Tuning an antibody against a Motiliproteus pilus tip protein

The starting design was an antibody Fv modelled against a type 1 pili tip component from Motiliproteus. Its heavy CDR2 lay against a charged helix, while its heavy CDR3 reached across to a largely acidic stretch of strands and loop. All structures and binding outcomes here were computed, and none was measured.

Target: MAETPIASMLRSWDHHTIEHLPKVIRKIPISKDDVAKLEALAEVYQLPTEDIIANLISNALREVEEKIPYVQGSKVVRIEEGDPIYEDAGLMPKYLKAKERLERKAG

Starting design: VH: EVQLEESGPELVRPGTSVKISCKASGYEFTESVIGWVKQRPGHGFEWIGDINLILGRITNNEKFRGKAILTADTSSSTAYMQLSSLTSEDSAVYFCARRLYYQKQYRYWGQGTSVTVSS VL: DIVLTQAAFSNPVTLGASASISCRSSKSLLDSDGNNLLYWYLQKPGQSPQLLIYQGSKLKSGAPDRFSGSGSGTDFTLRISRVEAEDVGVYYCAQTTERPYTFGGGTKLEIK

Predicted starting complex, target first:
């Protein structure tokens, strides 16, 4: 019985088992229609709107990381038991470098 | 050569915990995903979960949520799985296995760690 | 969860004959790029699994070329030409199309 990531998230809202991580406050513009949806979800699941928003963002970022494509480059960076391992010419290496740098600044 | 060496057999009592190690060599530890698989006689293989060292993400099979805790120590190139609240159902051989981020096959496997839970 | 179905035993074969092992999936194993995320492993007694075939039909480097994989979507076959004594063991299919990753129940290869 496999659940999608969204279905798993909704189950956590229904059971009030959302993971709470350290947070920083940011002001962001959100469309009026999206605000209505967020507040309706918060009411239905009986959770604070800010918790719904934070949890949605965390889950969306997990999906984004999962979907950043590998782009096989032309350079072989190593050989593992006769199999060439090619560099990633896509965005994942750049994303990881930026994430590490920004995490150090926040720390 | 790529190698995964698991810790030795464990004979443990019900209700306790055990921590299995999986030491990697022959590749860059942080460029891989380490998975854990349970094998019981008559039950085949069950995927427990993996630790994606590239993203720093742990994913568990829901069946093992709360049972298995996956961690890693990059300084020693070692992945760990801790099994808690052991019962006879946890008696099995446990394998660690390695894959790349974008290649989903588990190409390299540890030798297996036998865990026997007996009263 | 995706269920992978295998018969527990292959038809017994004589040495040098060919054998086929089937794996049926409850869901398509194609990913968004059109790759079949289906794998074949051999486990000999007392050993860890060893990968033979990945992505349904691709032979792992170093595996004997008498092993081949075919099929797509939900029905897959591992074929062994010229079966040798060292091929005895249990053959498992496995999928990584969706989590949790799952394995077939295994098919034991028997030699007459």
């Amino acid at each position: 019985m496999a659940e999608t990531p969204i279905a798993s998230m909704l189950r956590s809202w229904d059971h009030h088992t959302i993971e709470h991580l350290p947070k920083v406050i940011r002001k962001i513009p959100i469309s009026k229609d999206d605000v209505a949806k967020l507040e309706a979800l918060a009411e239905v699941y009986q959770l604070p709107t800010e918790d719904i928003i934070a949890n949605l963002i965390s889950n969306a970022l997990r999906e984004v990381e999962e979907k950043i494509p590998y782009v096989q480059g032309s350079k072989v960076v190593r050989i593992e038991e006769g199999d060439p391992i090619y560099e990633d010419a896509g965005l994942m290496p750049k994303y990881l470098k930026a994430k590490e740098r920004l995490e150090r600044k926040a720390g | 050569e790529v190698q995964l060496e698991e810790s030795g057999p464990e004979l443990v009592r019900p209700g306790t915990s055990v921590k299995i190690s999986c030491k990697a060599s022959g590749y860059e530890f942080t460029e891989s995903v380490i998975g854990w698989v349970k094998q019981r006689p008559g039950h085949g293989f069950e995927w427990i979960g993996d630790i994606n060292l590239i993203l720093g993400r742990i994913t568990n099979n829901e069946k093992f949520r709360g049972k298995a805790i996956l961690t890693a120590d990059t300084s020693s190139s070692t992945a760990y799985m801790q099994l808690s609240s052991l019962t006879s159902e946890d008696s099995a051989v446990y394998f660690c296995a390695r894959r790349l981020y974008y290649q989903k096959q588990y190409r390299y496997w540890g030798q297996g760690t036998s865990v026997t839970v007996s009263s | 969860d995706i269920v992978l179905t295998q018969a527990a035993f292959s038809n017994p074969v004589t040495l040098g004959a060919s054998a086929s092992i089937s794996c049926r999936s409850s869901k398509s194993l194609l990913d968004s790029d059109g790759n079949n995320l289906l794998y074949w492993y051999l486990q000999k007694p007392g050993q860890s699994p060893q990968l033979l075939i990945y992505q349904g039909s691709k032979l792992k480097s170093g595996a004997p070329d008498r092993f081949s994989g075919s099929g797509s979507g939900t029905d897959f076959t591992l074929r062994i030409s010229r079966v040798e004594a060292e091929d005895v063991g249990v053959y498992y299919c496995a999928q990584t199309t969706e989590r949790p990753y799952t394995f077939g129940g295994g098919t034991k290869l028997e030699i007459k």

Numbering is sequential along each chain. H: and L: mark the binder's heavy and light chains, and unprefixed residues belong to the target. Each variant was built on the incumbent, the best design so far.

The first variant paired H:L55->N with H:R107->Y. The leucine had rested against E65, and the arginine had formed a salt bridge with D83. In predicted binding, this was a step backward. No reliable pose emerged, and either the lost packing or the lost charge could have been responsible.

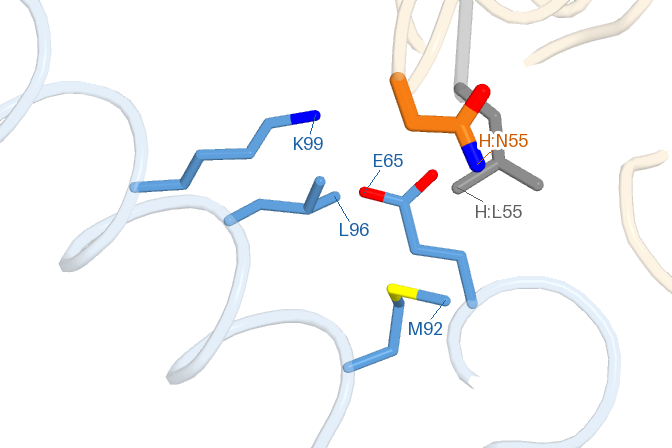
H:L55->N near E65, M92 and L96, with the old side chain gray, the new one orange and target residues blue. These views use one predicted model apiece and draw its polar contacts as dashes; some don't hold up in repeat predictions, and the text doesn't count them.

Next came H:R57->K and H:R98->K, replacing arginines that bridged to E65 and E66, and to E80, respectively. The binder was predicted to underperform the incumbent, and its placement was uncertain. Lysine keeps the charge, so side-chain shape may have mattered at one or both sites.

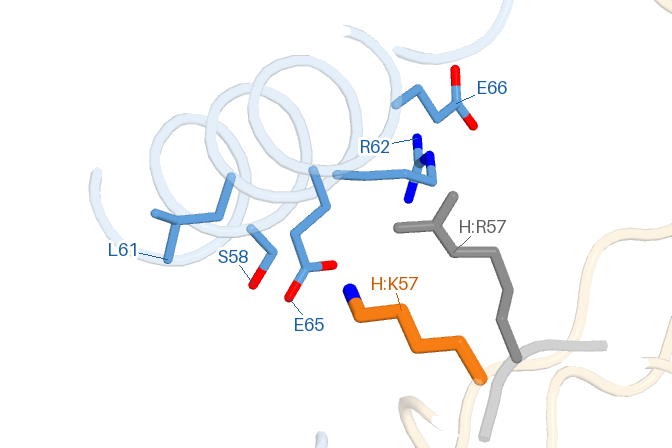
H:R57->K near R62, E65 and E66.

L:S61->T changed a light CDR2 serine that grazed E81, G82 and D83. The model had this variant attaching about as firmly as before, though without a dependable pose to explain why.

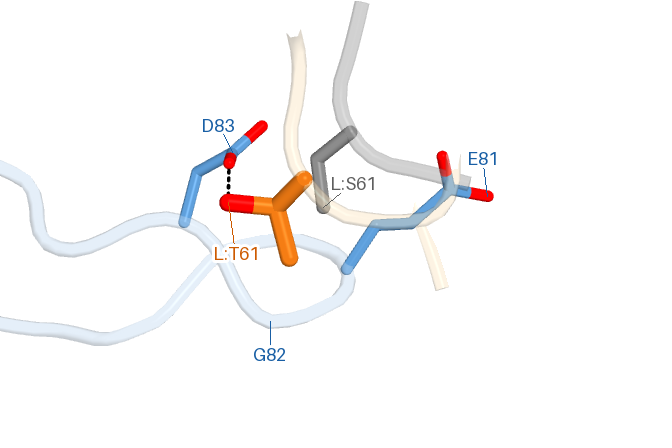
L:S61->T beside E81, G82 and D83.

H:E31->K reversed the charge of a heavy CDR1 residue paired with R78. It produced equivalent predicted binding. The lysine found no lasting partner, suggesting that the salt bridge was dispensable or offset by a new hydrogen bond from the H:V2 backbone to E81.

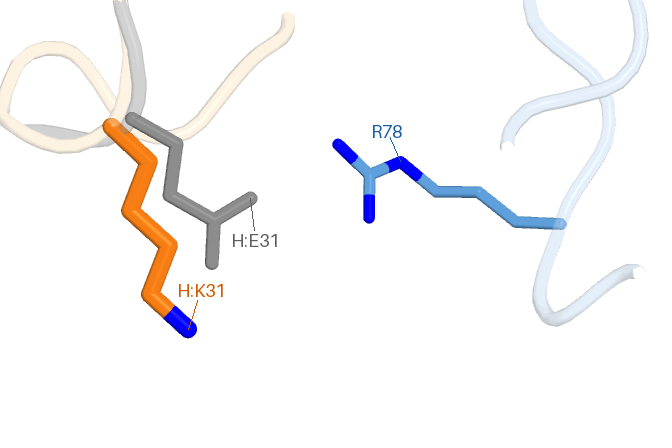
H:E31->K near R78.

H:R98->A and H:Y102->N removed the bridge to E80 and a ring lying against Y70. Computed binding took a step backward. With no trustworthy pose, the two losses could not be separated.

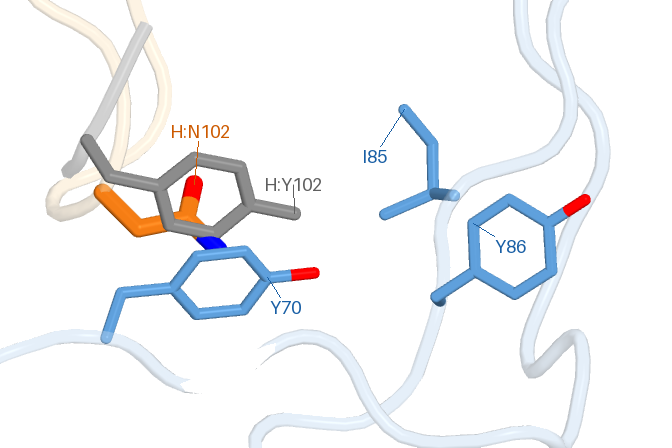
H:Y102->N near Y70, I85 and Y86.

H:Y108->F took the hydroxyl off a ring that leaned on E81. This binder was predicted to match the incumbent. Phenylalanine lay against both E80 and E81, so the hydroxyl appeared unnecessary.

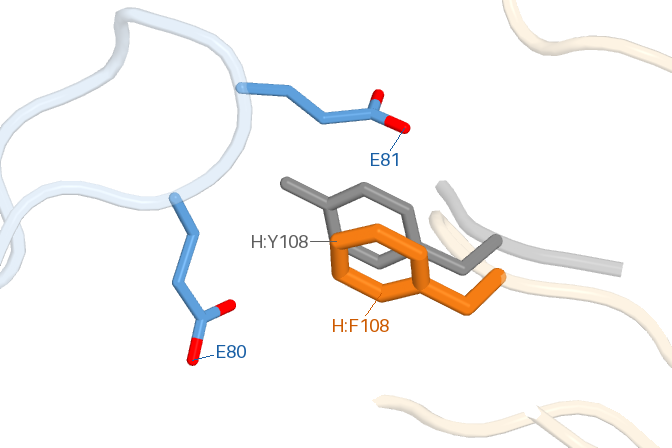
H:Y108->F beside E80 and E81.

Another variant combined H:E31->D, H:R57->D, L:S61->R and L:R99->V. The original residues had met R78, the R62/E65/E66 patch, the edge of E81 to D83, and E66, respectively. It was expected to attach less firmly, and no clear pose formed. Removing positive charges and adding an acid beside the helix's glutamates was a plausible cause.

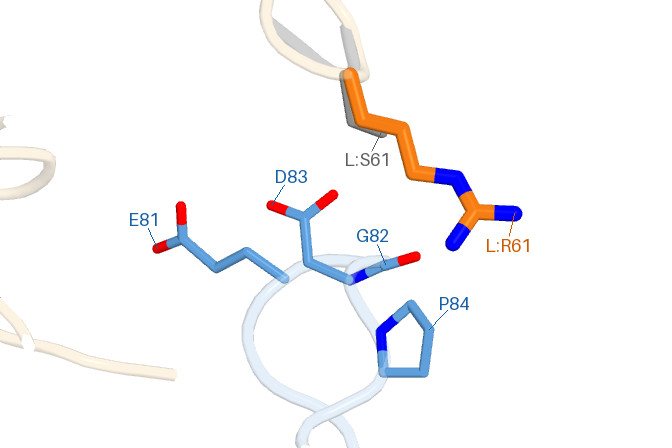
L:S61->R near E81, G82, D83 and P84, with the variant laid onto the earlier design's pose.

L:P100->G replaced a light CDR3 proline that had no stable hold on the target. It produced tighter predicted binding and became the incumbent. Glycine made no lasting contact either, but H:W47 now rested on A2 and H:N61 hydrogen-bonded to the M1 backbone, while H:E62 lost its bridge to R11. Removing the rigid ring probably let the target's N-terminus settle against the heavy framework.

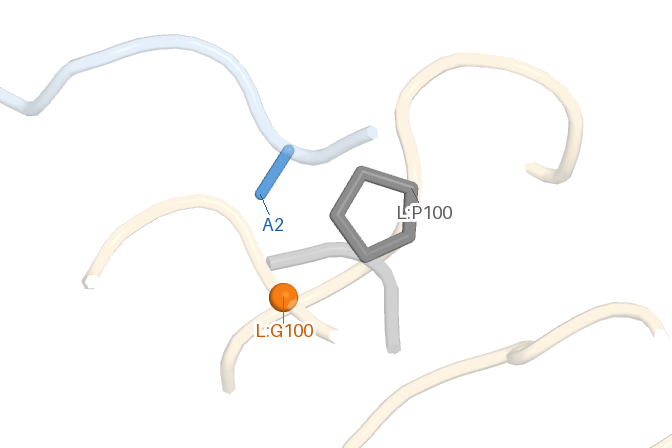
L:P100->G near A2.

H:L55->T and H:R107->H revisited the contacts with E65 and D83. The modelled result was neither a gain nor a loss. Threonine kept touching E65 and hydrogen-bonded to E66, perhaps compensating for a histidine that only brushed E81 and D83.

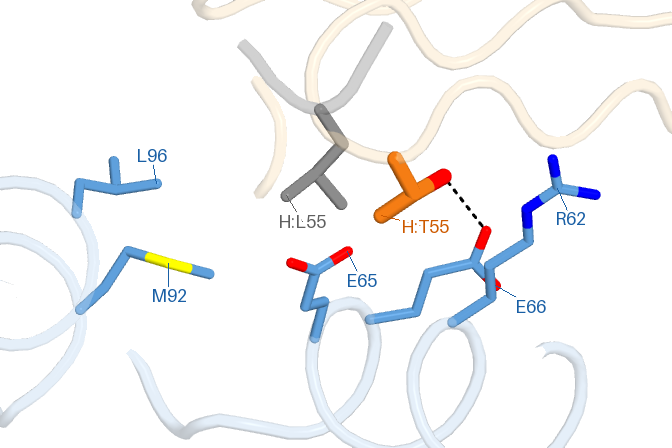
H:L55->T near R62, E65 and E66.

H:E31->R, H:R57->T, H:R99->M and L:E98->Q came together. The first two positions had held salt bridges to R78 and to E65 and E66, H:R99 had no regular partner, and L:E98 sat near the like-charged E63. The binder was predicted to underperform the incumbent. Threonine touched only R62, and H:Y101 lost D88 and M92. Giving up the helix's glutamates may have hurt, though no mutation was isolated.

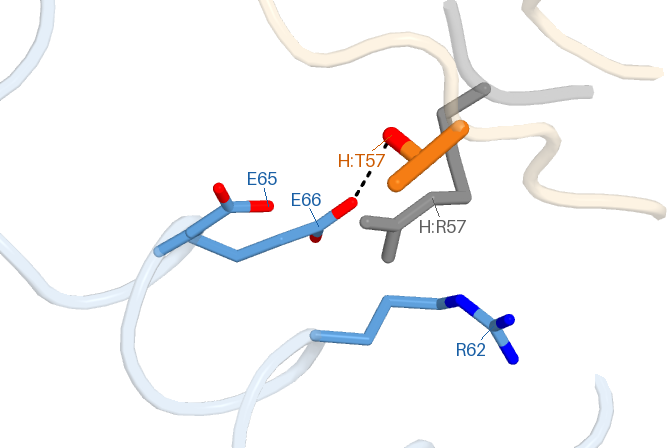
H:R57->T near R62, E65 and E66.

H:I54->L reshaped a heavy CDR2 side chain lying against L96. The variant was expected to attach with equal firmness. Leucine reached M92 as well, but this greasy patch seemed content with either isomer.

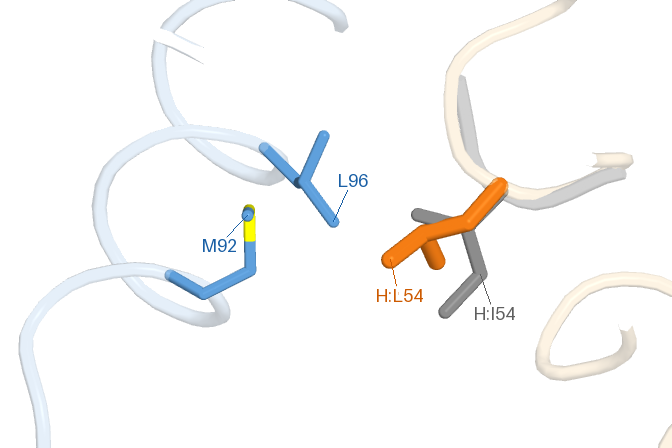
H:I54->L beside M92 and L96.

H:R57->H replaced the arginine that bridged to E65 and E66 while crowding the positive R62. Predicted binding tightened, making this the incumbent. Histidine nestled against all three and hydrogen-bonded to the glutamates, and the H:I58 backbone gained a hydrogen bond to R62. A mostly neutral ring likely satisfied the acids without repelling their basic neighbour.

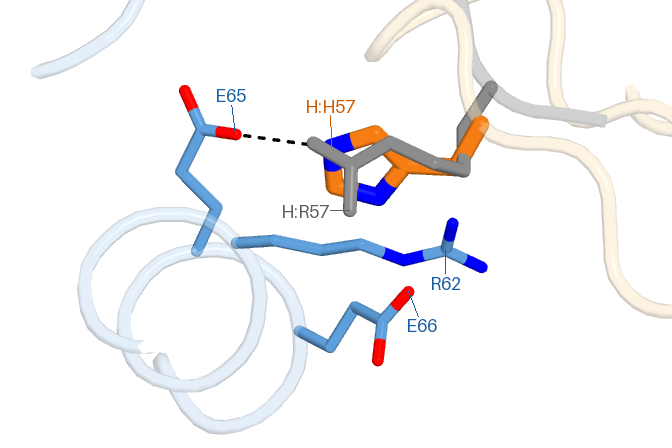
H:R57->H beside R62, E65 and E66.

H:I54->L, at the L96 contact, returned with H:T59->D, which replaced a threonine hydrogen-bonded to R62. The pair was a predicted improvement, and both were kept. Leucine again reached M92, and aspartate formed a salt bridge with R62 despite the nearby E66. Since the leucine alone had made little difference on the previous incumbent, the new charge pair was the likelier cause.

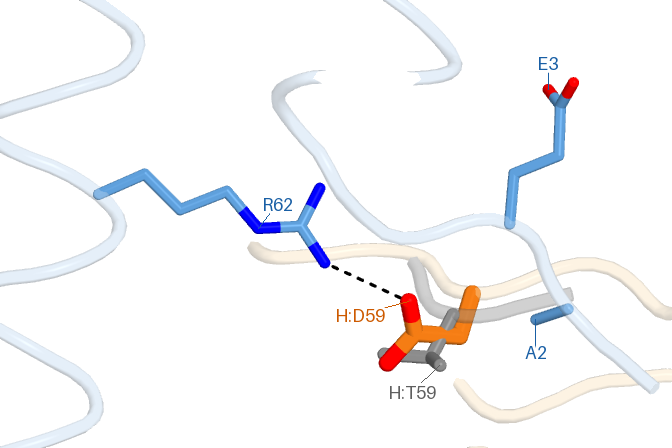
H:T59->D near R62, A2 and E3.

H:R107->T and H:Y108->E altered the residues bridging to D83 and leaning on E81. In the model, this binder matched the incumbent. Both positions largely let go, but L:K60 picked up a salt bridge to D83, possibly covering the loss.

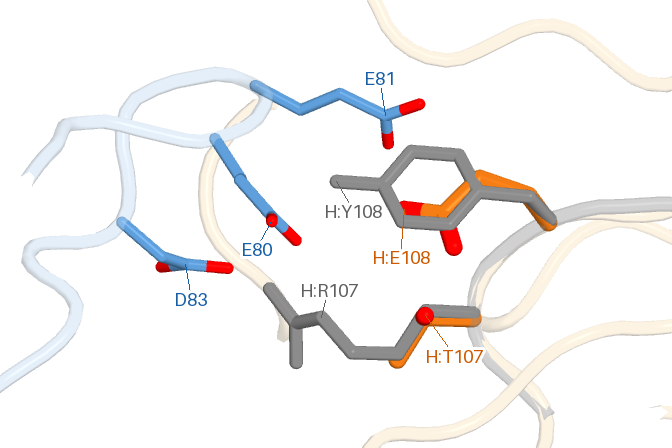
H:R107->T and H:Y108->E near E80, E81 and D83.

H:H57->R and H:Y102->G restored the arginine at the charged helix and removed the ring against Y70. The variant was predicted to attach far less firmly and had no convincing pose. The reversion undid an earlier gain, and glycine may have compounded that by giving up packing and loosening heavy CDR3.

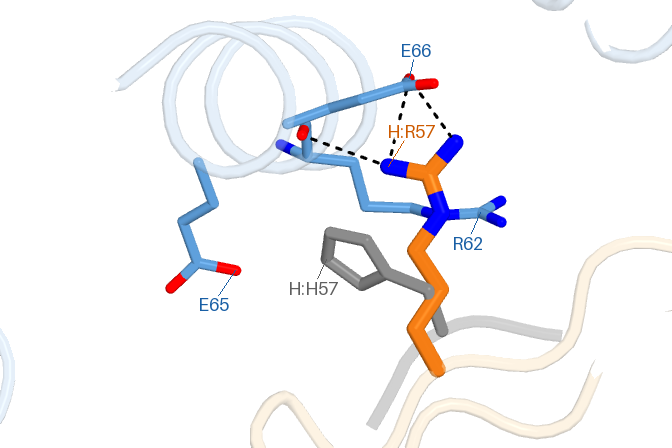
H:H57->R near R62, E65 and E66.

L:S61->H replaced a serine that by now hydrogen-bonded to D83. It gave equivalent computed binding. Histidine lay against G82 and D83 and hydrogen-bonded to the G82 backbone, apparently an even trade.

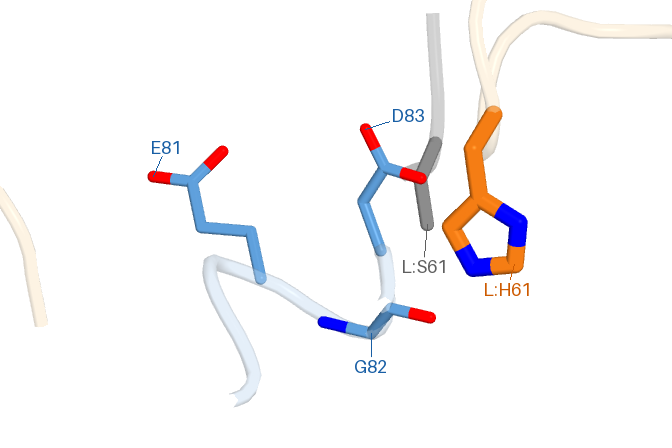
L:S61->H beside E81, G82 and D83.

L:S61->H, facing D83, was then combined with H:V33->T, H:R98->N and H:L100->R. The valine had no steady partner, H:R98 bridged to E80 close to the like-charged R78, and the leucine rested on I85. Predicted binding improved, and all four were carried forward. The new arginine kept the I85 contact and bridged to D83, histidine sat as it had alone, and threonine and asparagine held nothing steadily. Moving positive charge away from R78 and toward D83 may have helped, but the heavy-chain mutations were not tested separately.

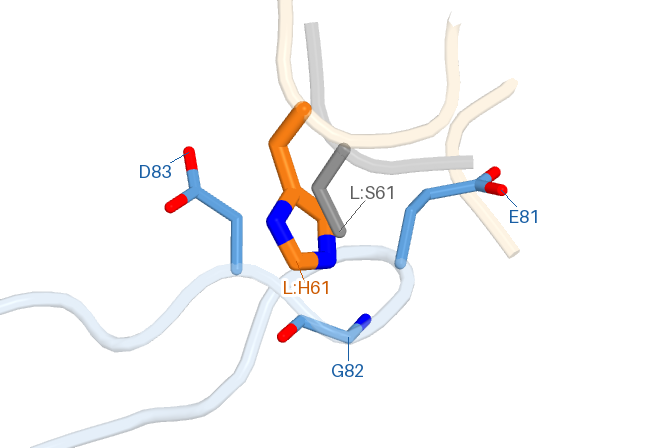
L:S61->H near E81, G82 and D83.

L:G100->P put proline back where glycine had made no lasting contact. The binder was predicted to underperform the incumbent. Proline touched A2, but the H:W47 contact with A2, the H:N61 hydrogen bond to M1 and the H:D59 bridge to R62 disappeared. This supported the idea that glycine made room for the N-terminus.

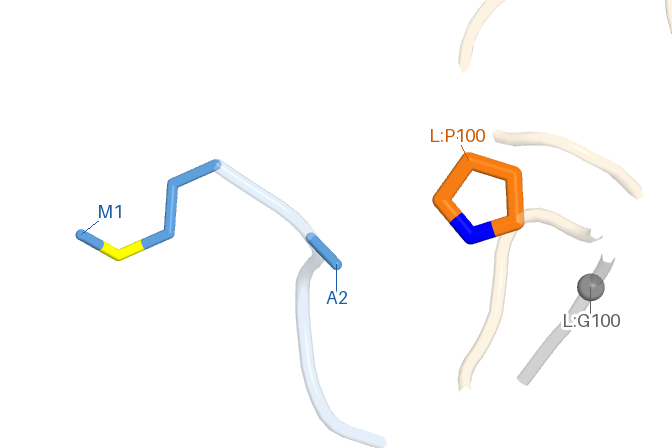
L:G100->P near M1 and A2.

The best design therefore carried H:V33->T, H:I54->L, H:R57->H, H:T59->D, H:R98->N, H:L100->R, L:S61->H and L:P100->G. Its predicted binding was far better than the starting design's, and its interface was modelled with confidence.

Final design: VH: EVQLEESGPELVRPGTSVKISCKASGYEFTESTIGWVKQRPGHGFEWIGDINLLLGHIDNNEKFRGKAILTADTSSSTAYMQLSSLTSEDSAVYFCANRRYYQKQYRYWGQGTSVTVSS VL: DIVLTQAAFSNPVTLGASASISCRSSKSLLDSDGNNLLYWYLQKPGQSPQLLIYQGSKLKHGAPDRFSGSGSGTDFTLRISRVEAEDVGVYYCAQTTERGYTFGGGTKLEIK

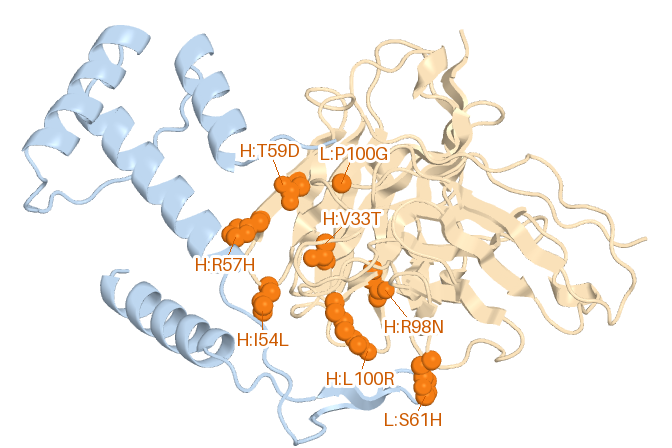
The whole final complex, with the target pale blue, the binder pale orange and side chains that differ from the start as orange spheres.

The predictions favor a binder that answers this target's mixed charges one at a time. At the R62/E65/E66 helix, that means histidine at H:57 and probably an acid at H:59. Along the strands, the best design placed arginines at H:100 and H:107 toward D83 and E80, with a neutral residue at H:98. It also offered M92 and L96 aliphatic side chains at H:54 and H:55, and Y70 an aromatic ring at H:102. The target's N-terminus appears to need the room that glycine leaves at L:100, whereas H:31, H:107, H:108 and L:61 tolerated change.

The models argue against proline at L:100 and a return to arginine at H:57. Less certainly, because these changes never came alone, they also discourage lysine, aspartate or threonine at H:57 and removing the ring at H:102.